Designing an antibody Fv against ribosomal protein bL27

The surface this antibody covers on large ribosomal subunit protein bL27, from Flavobacterium psychrophilum, is a patch of strands and adjoining loops, where hydrophobic side chains lie among charged and polar ones. All structures and binding changes here are computed, not measured.

The target sequence: MAHKKGVGSSKNGRESESKRLGVKIFGGQAAIAGNIIVRQRGSKHNPGENVYMGKDHTLHARVAGLVKFQKKGENKSYVSVVAFEA

The starting Fv: VH: QVQLQQSGPRLVRPSQTLSLTCAISGDSIDSSDASWSWIRQSPSRGLEWLGRTNPFWDGRNDYAVSVKSRITVNPDTSRNQFTLQLNSVTPEDTALYYCARLGNDDSDPPTAFDYWGQGTLVTVSS VL: QSALTQPASVSGSPGQSITISCTGTSSMTRYMQFVSWYQQHPDKAPKVLLYEAKKRPSGVSSRFSGSKSGNTASLTISGLQAEDQADYHCSSVDSNNAQVFGGGTKLTVL

Predicted structure:
């Protein structure tokens, strides 16, 4: 409850919201270019098509479109954006 | 095989809180990036998305504007279920309520409601 | 008032093709690319037929096809069969990342 959005908000001295790790835009949701999709400390999720990883391992949408998460093969998770049609 | 099993009361009096539960088997509610929604259906309004929870990695909830002031969706990862609470109900909240998964990750299809609960007809009446 | 508008009903005879439209408001135009379509028989939950306007999940008959032009997505059912008699719903994500549904279309097979 304390860490969840949409059901009341709460704050404490802890940086769960201040560290802000986690998925920020879920699969089936739309992003615009530059949006943060995932904040992570390592490469738990990898950049797929139309996604790039910053120096801090944050994944960003390269273009506007629909976010998808996909496991490929063994234990690899990829985040892609299906671009809006021109 | 993913299954969504709904439970909760079928009759609620006006001004009370409507509460429903959706229990998940064959999948984990906090698995990767699937999201879990409540959707209702009535003859006058058809299917109406109410809200979702995205519990993966300390996620968030999103709610339809029409009910945002009255709705709460709560995940319960320890019981592998999620609940709907809709406050201050009126007869206009009478509907067939569904829980549903929006497919993601390795789903086929990955961006559509691929599994639905059995539906619970809730009547709001005095 | 709905962001997605469908005709209330359509009908066709066995063997014919029919098309059900789903028209978005102007703000929905770019999101029509992500329309999904659902079939719902009486007393049953909806079942997905198409996603991303044109894509068909495994196990869905090729008699169901989709298209999109501008702010209108369309579901076409070819070779109409008696069991196709059902309600059909379109859905998409909107600019607020909410899910929206069309009003539904009752298909009658004559």
């Amino acid at each position: 409850m304390a860490h969840k959005k949409g059901v009341g908000s709460s704050k404490n001295g802890r940086e769960s919201e201040s560290k802000r790790l986690g998925v920020k835009i879920f699969g089936g949701q739309a992003a615009i270019a530059g949006n943060i999709i995932v904040r992570q400390r390592g490469s738990k999720h990898n950049p797929g098509e139309n996604v790039y990883m910053g120096k801090d391992h944050t994944l960003h949408a390269r273009v506007a479109g629909l976010v998808k998460f996909q496991k490929k093969g063994e234990n690899k998770s990829y985040v892609s954006v299906v671009a809006f049609e021109a | 095989q993913v299954q969504l099993q709904q439970s909760g009361p079928r009759l609620v009096r006006p001004s009370q809180t409507l509460s429903l539960t959706c229990a998940i088997s064959g999948d984990s509610i906090d698995s990767s990036d699937a999201s879990w929604s409540w959707i209702r259906q009535s003859p006058s309004r058809g299917l109406e998305w109410l809200g979702r929870t995205n519990p993966f990695w300390d996620g968030r909830n999103d709610y339809a504007v029409s009910v945002k002031s009255r709705i709460t969706v709560n995940p319960d990862t320890s019981r592998n279920q999620f609940t709907l609470q809709l406050n201050s109900v009126t007869p206009e909240d009478t509907a067939l309520y569904y829980c549903a998964r929006l497919g993601n990750d390795d789903s086929d299809p990955p961006t559509a409601f691929d599994y639905w609960g059995q539906g619970t007809l809730v009547t709001v009446s005095s | 008032q709905s962001a997605l508008t469908q005709p209330a009903s359509v009908s066709g005879s066995p063997g014919q093709s029919i098309t059900i439209s789903c028209t978005g408001t102007s703000s929905m135009t770019r999101y029509m690319q992500f329309v999904s379509w659902y079939q719902q028989h009486p007393d049953k939950a909806p079942k997905v037929l198409l996603y991303e306007a044109k894509k068909r999940p495994s196990g869905v008959s090729s008699r169901f096809s989709g298209s999109k032009s501008g702010n209108t997505a369309s579901l076409t059912i070819s070779g109409l069969q008696a069991e196709d008699q059902a309600d059909y719903h379109c859905s998409s994500v909107d600019s607020n990342n909410a899910q929206v549904f069309g009003g539904g279309t009752k298909l009658t097979v004559l």

Binder residues carry H: for the heavy chain or L: for the light chain, and residues without a prefix belong to the target. Numbering runs sequentially along each chain. Each variant is compared with the parent sequence, the best design so far.

Should we expect L:Glu52→Asp with L:Asn97→Thr to boost binding?

Prediction: No, expect a steep decline. In the parent, L:Glu52 in CDR-L2 forms a salt bridge with Lys68, while L:Asn97 in CDR-L3 rests against Gln29 and hydrogen-bonds to the Ala30 backbone. A shorter acid and a branched threonine may not reach these partners, but the variant cannot be placed reliably on the target, so its contacts are unknown. We keep the starting sequence.

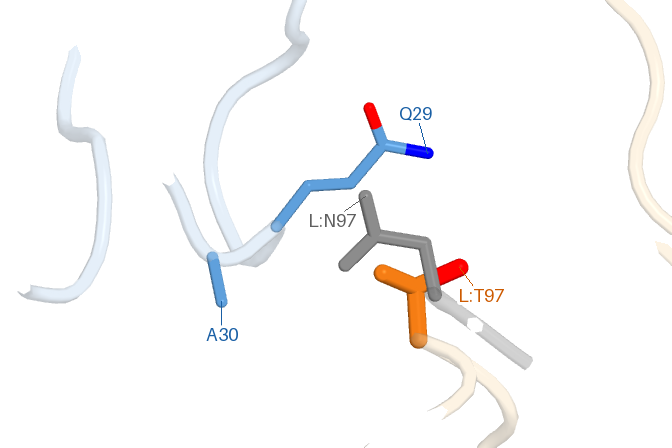
L:Asn97→Thr beside Gln29 and Ala30, with the old side chain gray, the new one orange and target residues blue. Each close-up shows one of several predicted models, with close polar atoms joined by dashes; a bond that most other predictions lack is treated as absent in the text.

Is H:Trp57→Ser with H:Asp106→Tyr favourable or unfavourable for binding?

Prediction: Favourable. In CDR-H3, H:Asp106 only grazes Gln70, whereas tyrosine lies against Lys71, plausibly because a ring suits lysine's long hydrocarbon stem. In CDR-H2, serine gives up the tryptophan's faint touch on Val23, and elsewhere H:Asn104 leaves Gly27. Either replacement could be responsible, and both enter the parent sequence.

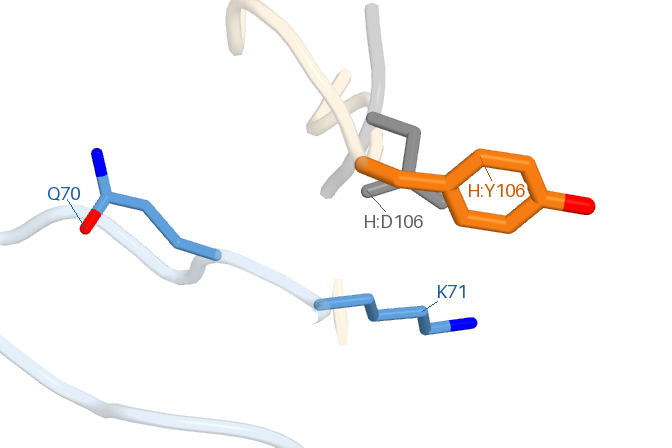
H:Asp106→Tyr with Gln70 and Lys71.

Do L:Arg30→Val, L:Gln33→Lys and L:Glu52→Phe together favour or disfavour binding?

Prediction: They disfavour it. In CDR-L1, valine still meets Phe84 and adds Glu85, but lysine retains only the Ala83 part of glutamine's hydrogen bonding to the Ala83 and Glu85 backbone. Phenylalanine trades the Lys68 salt bridge for contact with Val82. The binder shifts, and H:Tyr106 and H:Thr111 lose their packing. The new contacts apparently fail to repay these losses, so the parent stands.

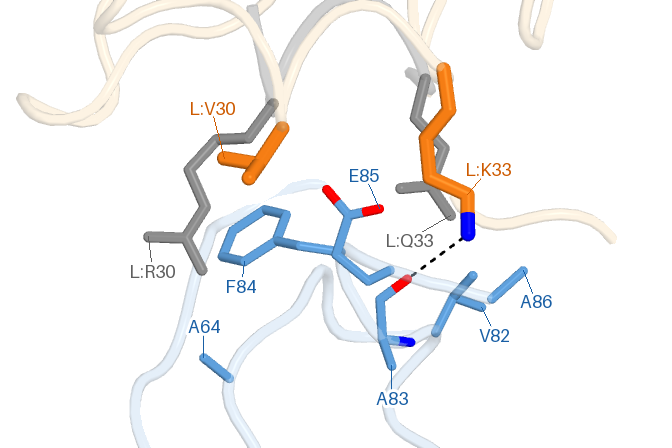
L:Gln33→Lys and L:Arg30→Val near Val82, Ala83, Phe84 and Glu85.

How would you characterise the outcome of H:Ser32→Ile with H:Asn54→Tyr?

Prediction: Improved binding. In CDR-H1, isoleucine exchanges serine's hydrogen bond to His45 for packing against His45 and Phe69. In CDR-H2, tyrosine keeps asparagine's contact with Phe26 and also reaches Gln29, lying against it and hydrogen-bonding to it. Covering these exposed rings may outweigh the contacts lost as the binder shifts, including that of H:Tyr106 with Lys71. Both replacements carry forward.

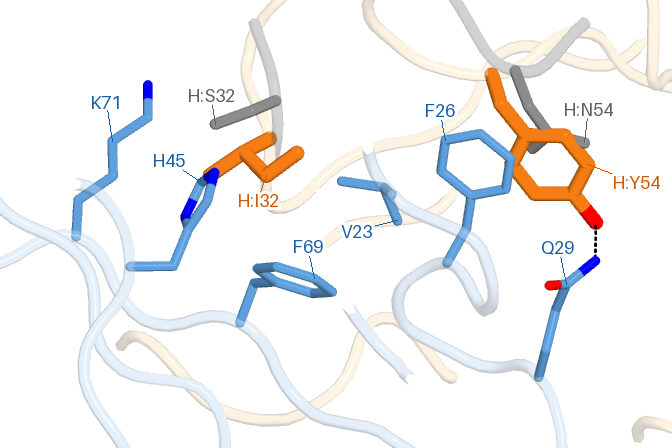
H:Ser32→Ile and H:Asn54→Tyr among Phe26, Gln29, His45 and Phe69, with the old binder overlaid on the new pose.

Which direction does binding move with L:Thr29→Ser, L:Arg30→Gly and L:Gln33→Asn?

Prediction: Downward. Neither residue at L:29 holds the target, and asparagine reproduces glutamine's contacts with Ala83 and Glu85. Glycine, however, only brushes Phe84 and Glu85, where arginine leans on the Phe84 ring. That loss, or a looser loop, may explain the decline, although H:Tyr54 also loses its Gln29 hydrogen bond. We keep the parent.

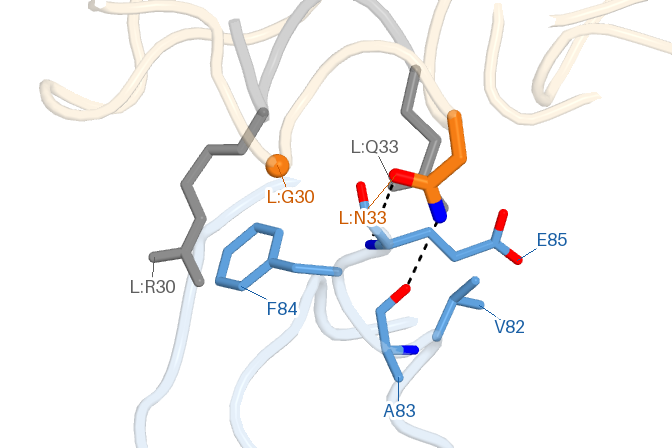
L:Gln33→Asn and L:Arg30→Gly beside Ala83, Phe84 and Glu85.

What is the binding consequence of H:Ser31→Thr with L:Met32→Ile?

Prediction: None. Threonine drops serine's hydrogen bond to Lys71, and L:32 has no lasting target contact either way. Gains elsewhere, including a salt bridge from H:Asp58 to Arg20, may compensate. Neither replacement is adopted.

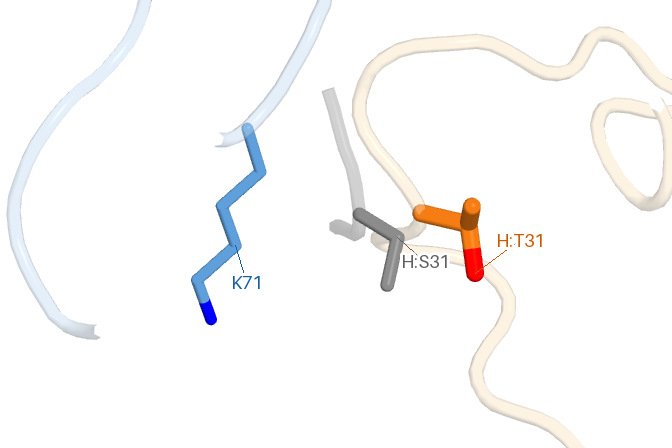
H:Ser31→Thr with Lys71.

Should we expect a boost from H:Ser107→Arg, H:Pro110→Leu and L:Tyr31→Asn?

Prediction: No, expect a decline. Arginine loses serine's backbone hydrogen bond with Lys68 and merely skims Gln70. Leucine abandons proline's seat on Gly27 and Gly28, and asparagine loses tyrosine's contact with Phe84. Proline may also help shape CDR-H3, but each replacement removes something, so we cannot single one out. The parent stays.

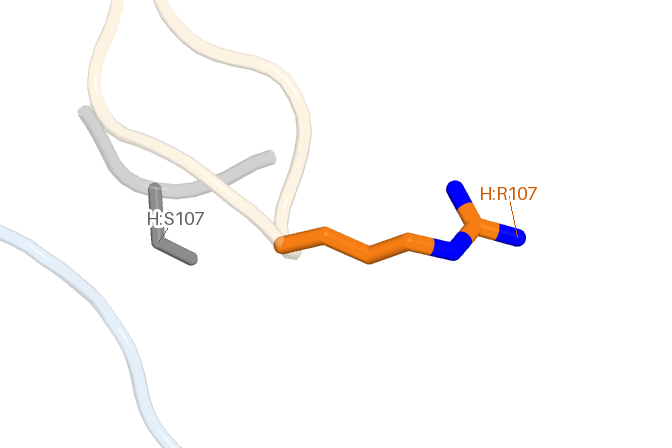
H:Ser107→Arg, with the old binder overlaid on the new pose and no target residue near enough to draw.

Is H:Pro109→Phe with L:Arg30→Gln favourable or unfavourable?

Prediction: Probably unfavourable. Proline touches Lys68 and Val82, while phenylalanine keeps only Lys68. Glutamine meets Phe84 as arginine does. New salt bridges appear elsewhere and H:Asp62 loses its bond to Gln29, so the contacts offer no clear explanation. The variant is set aside.

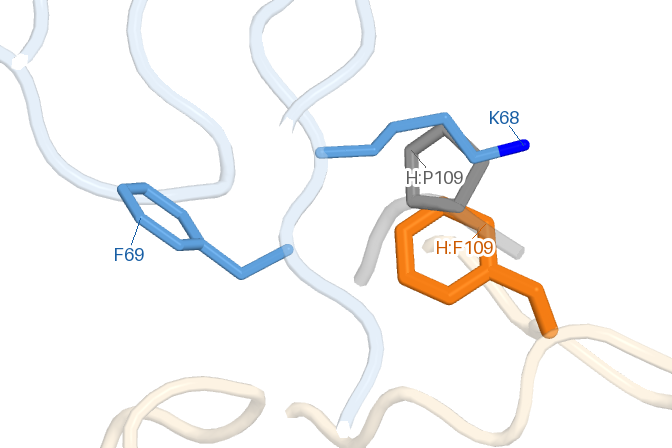
H:Pro109→Phe near Lys68 and Phe69, with the old binder overlaid on the new pose.

Do H:Asp105→Gly, H:Thr111→Asp and L:Tyr31→Phe favour or disfavour binding?

Prediction: They favour it. Where threonine hardly reaches Leu66, H:Asp111 lies against Lys68 and pairs with its charge. Glycine replaces an acid with no steady partner and lightly touches Lys68 and Phe69. Its flexibility may help CDR-H3 settle, since the binder shifts and H:Asn104 gains hydrogen bonds to the Gly27 and Phe69 backbone. L:Phe31 keeps the Phe84 contact without a hydroxyl. All three join the parent sequence and share the credit.

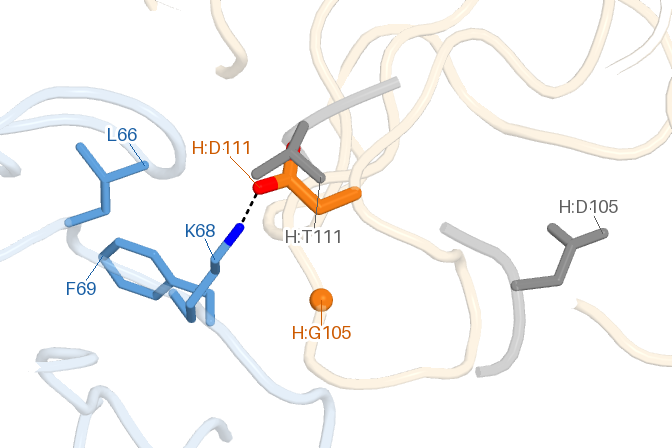
H:Thr111→Asp and H:Asp105→Gly with Leu66, Lys68 and Phe69.

How would you characterise the outcome of H:Asp33→Trp with L:Gln33→His?

Prediction: Severely impaired binding. Tryptophan spreads over Phe69, Gln70, Lys71 and Ser77 but forfeits aspartate's salt bridge to Lys71. Histidine still touches and hydrogen-bonds to Glu85, yet loses glutamine's bonds to the Ala83 and Glu85 backbone. Broader contact seems a poor substitute for these matched polar interactions. The parent stands.

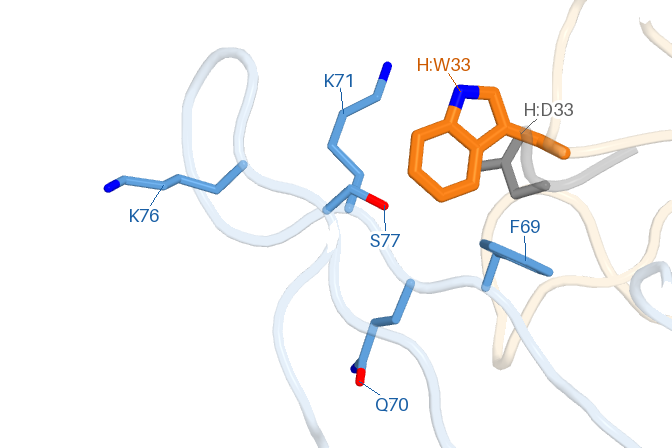
H:Asp33→Trp among Phe69, Gln70, Lys71 and Ser77.

Which way does binding move with H:Asp33→Glu, H:Gly105→Asp and L:Gln33→Asn?

Prediction: Sharply downward. The binder sits in a different place: glutamate pairs with Arg20 instead of Lys71, H:Asp105 meets Lys24, Asn35 and Ile36 rather than Lys68 and Phe69, and L:Asn33 lets go of Ala83 and Glu85. The same asparagine holds those partners in an earlier variant, so their loss here probably reflects the overall move. We keep the parent.

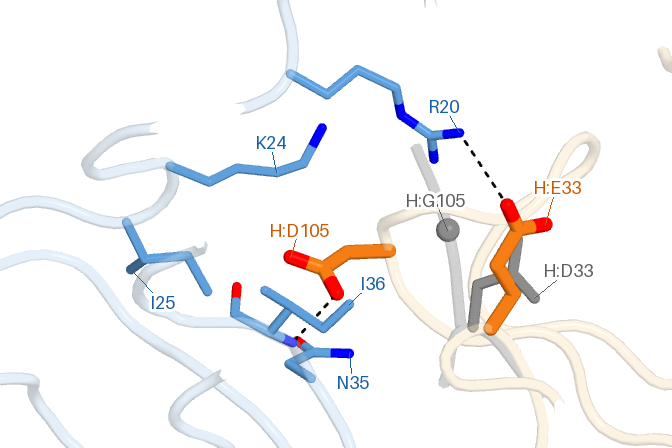
H:Gly105→Asp and H:Asp33→Glu near Arg20, Lys24, Asn35 and Ile36, with the old binder overlaid on the new pose.

What is the consequence of H:Asn104→Phe with H:Asp111→Thr?

Prediction: None. Phenylalanine loses the hydrogen bond to Gly27 but covers Gly27, Gly28 and Phe69, preserving the backbone-to-backbone bond with Phe69. Threonine surrenders the Lys68 salt bridge, which L:Glu52 takes up. These exchanges may cancel, suggesting that Lys68 can accept an acid from either chain. The parent is unchanged.

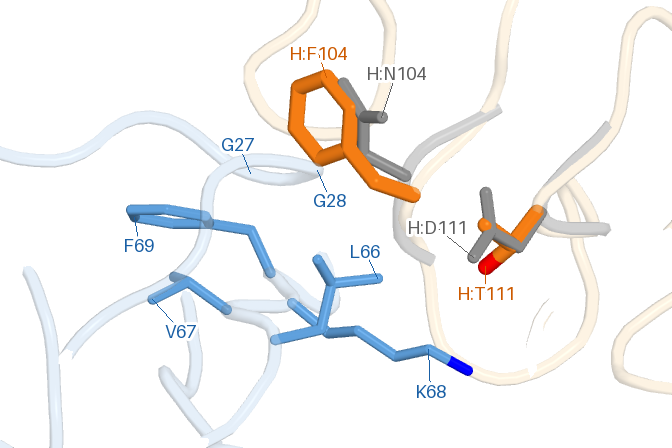
H:Asn104→Phe and H:Asp111→Thr with Gly27, Gly28, Leu66, Lys68 and Phe69.

Should we expect H:Ser35→Ala with H:Pro55→Ala to boost binding?

Prediction: No, expect a decline. H:Ser35 has no stable target contact, H:Pro55 only grazes Phe26, and neither alanine engages the target. Direct contacts explain little, though H:Tyr54 loses its hydrogen bond to Gln29, which may signal altered loop support. Neither replacement is kept.

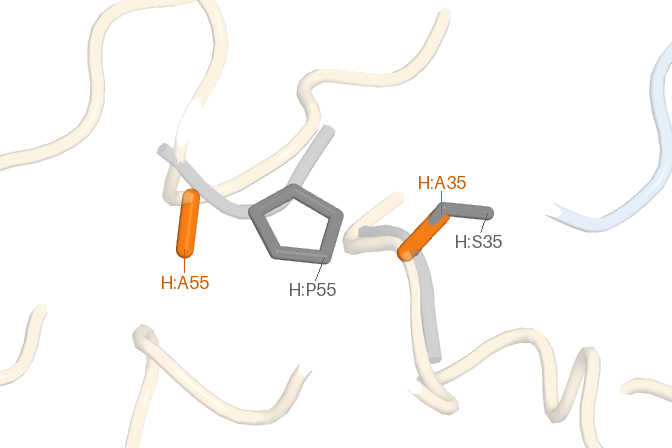
H:Pro55→Ala and H:Ser35→Ala, with no target residue near enough to draw.

Is H:Arg60→Pro with H:Tyr106→Gln favourable or unfavourable?

Prediction: Probably unfavourable. Arginine rests on Phe26 and hydrogen-bonds to the Val23 backbone, and proline does neither. In this parent, H:Tyr106 lies across Lys68, Gln70 and Ser80 and hydrogen-bonds to Ser80, whereas glutamine meets Lys24 in a different binding arrangement. Removing these supports together may unseat the binder. The parent stays.

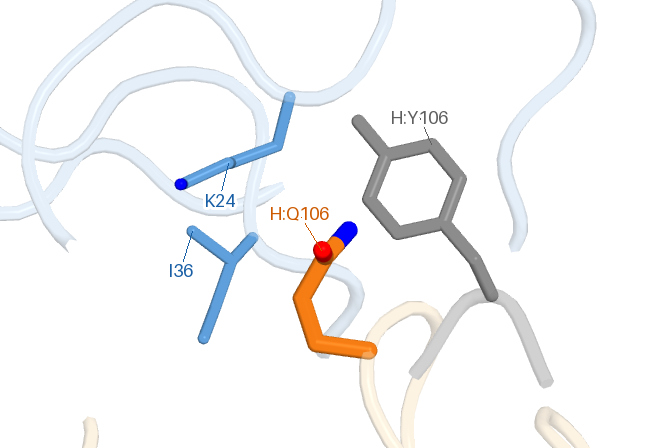
H:Tyr106→Gln near Lys24 and Ile36, with the old binder overlaid on the new pose.

Does H:Ser57→Tyr with H:Asn104→Asp favour or disfavour binding?

Prediction: It disfavours binding. Serine sits against Phe26, while the bulkier tyrosine finds no steady partner. Aspartate still touches Gly27, but its side chain cannot donate asparagine's hydrogen bond, and the backbone bond to Phe69 also disappears. Since the neutral H:Phe104 variant likewise lacks the Gly27 bond, the likelier costs are the Phe69 bond, the added charge or the bulk at H:57. We keep the parent.

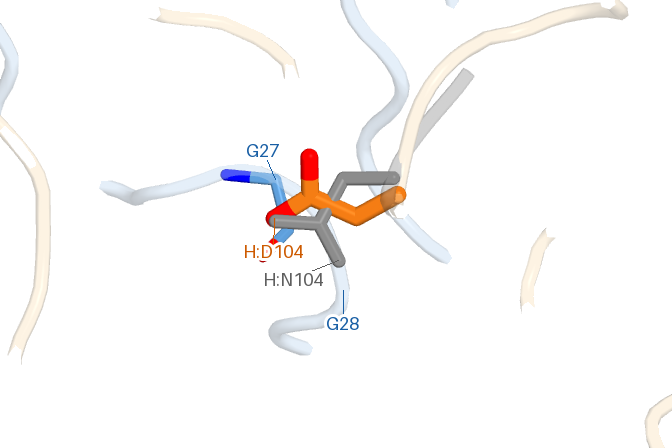
H:Asn104→Asp beside Gly27 and Gly28.

The best design overall carries H:Ser32→Ile, H:Asn54→Tyr, H:Trp57→Ser, H:Asp105→Gly, H:Asp106→Tyr, H:Thr111→Asp and L:Tyr31→Phe. It is predicted to bind far better than the start, with a confidently modelled interface.

Its sequence: VH: QVQLQQSGPRLVRPSQTLSLTCAISGDSIDSIDASWSWIRQSPSRGLEWLGRTYPFSDGRNDYAVSVKSRITVNPDTSRNQFTLQLNSVTPEDTALYYCARLGNGYSDPPDAFDYWGQGTLVTVSS VL: QSALTQPASVSGSPGQSITISCTGTSSMTRFMQFVSWYQQHPDKAPKVLLYEAKKRPSGVSSRFSGSKSGNTASLTISGLQAEDQADYHCSSVDSNNAQVFGGGTKLTVL

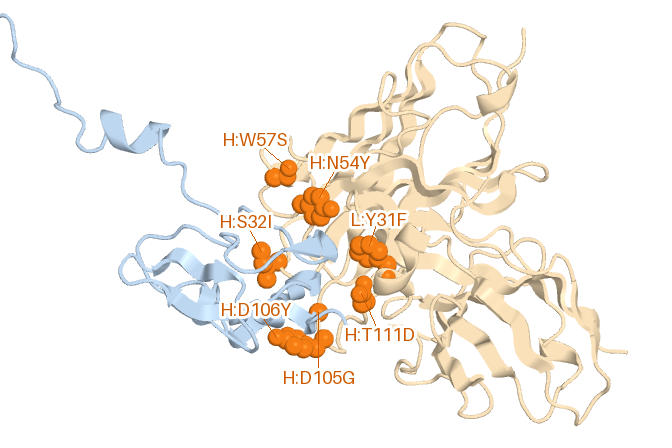
The whole final complex, with the target pale blue, the binder pale orange and side chains that differ from the start as orange spheres.

What, then, does this target want? Because the replacements come in groups, preferences at single positions remain inferences. On the heavy chain, the predictions favour a hydrophobic side chain at H:32 against His45 and Phe69, and tyrosines that both pack and hydrogen-bond, at H:54 over Phe26 and Gln29 and at H:106 across Lys68, Gln70 and Ser80. They favour aspartate at H:33 for Lys71 and an acid for Lys68, supplied by H:111 or L:52. Small residues suit H:57 and H:105, arginine at H:60 probably helps, and H:104 appears to accept asparagine or phenylalanine with its backbone bond to Phe69 intact.

On the light chain, the predictions favour arginine at L:30 and an aromatic ring at L:31 around Phe84, with glutamine at L:33 holding the Ala83 and Glu85 backbone. L:Phe34, never varied, covers Leu66, Val82 and Phe84, and L:Asn97 holds Gln29 and Ala30. The predictions argue against trading salt bridges or backbone hydrogen bonds for bulk alone, against replacing the loop prolines, and against assuming that a conservative change, or one with little target contact, comes free.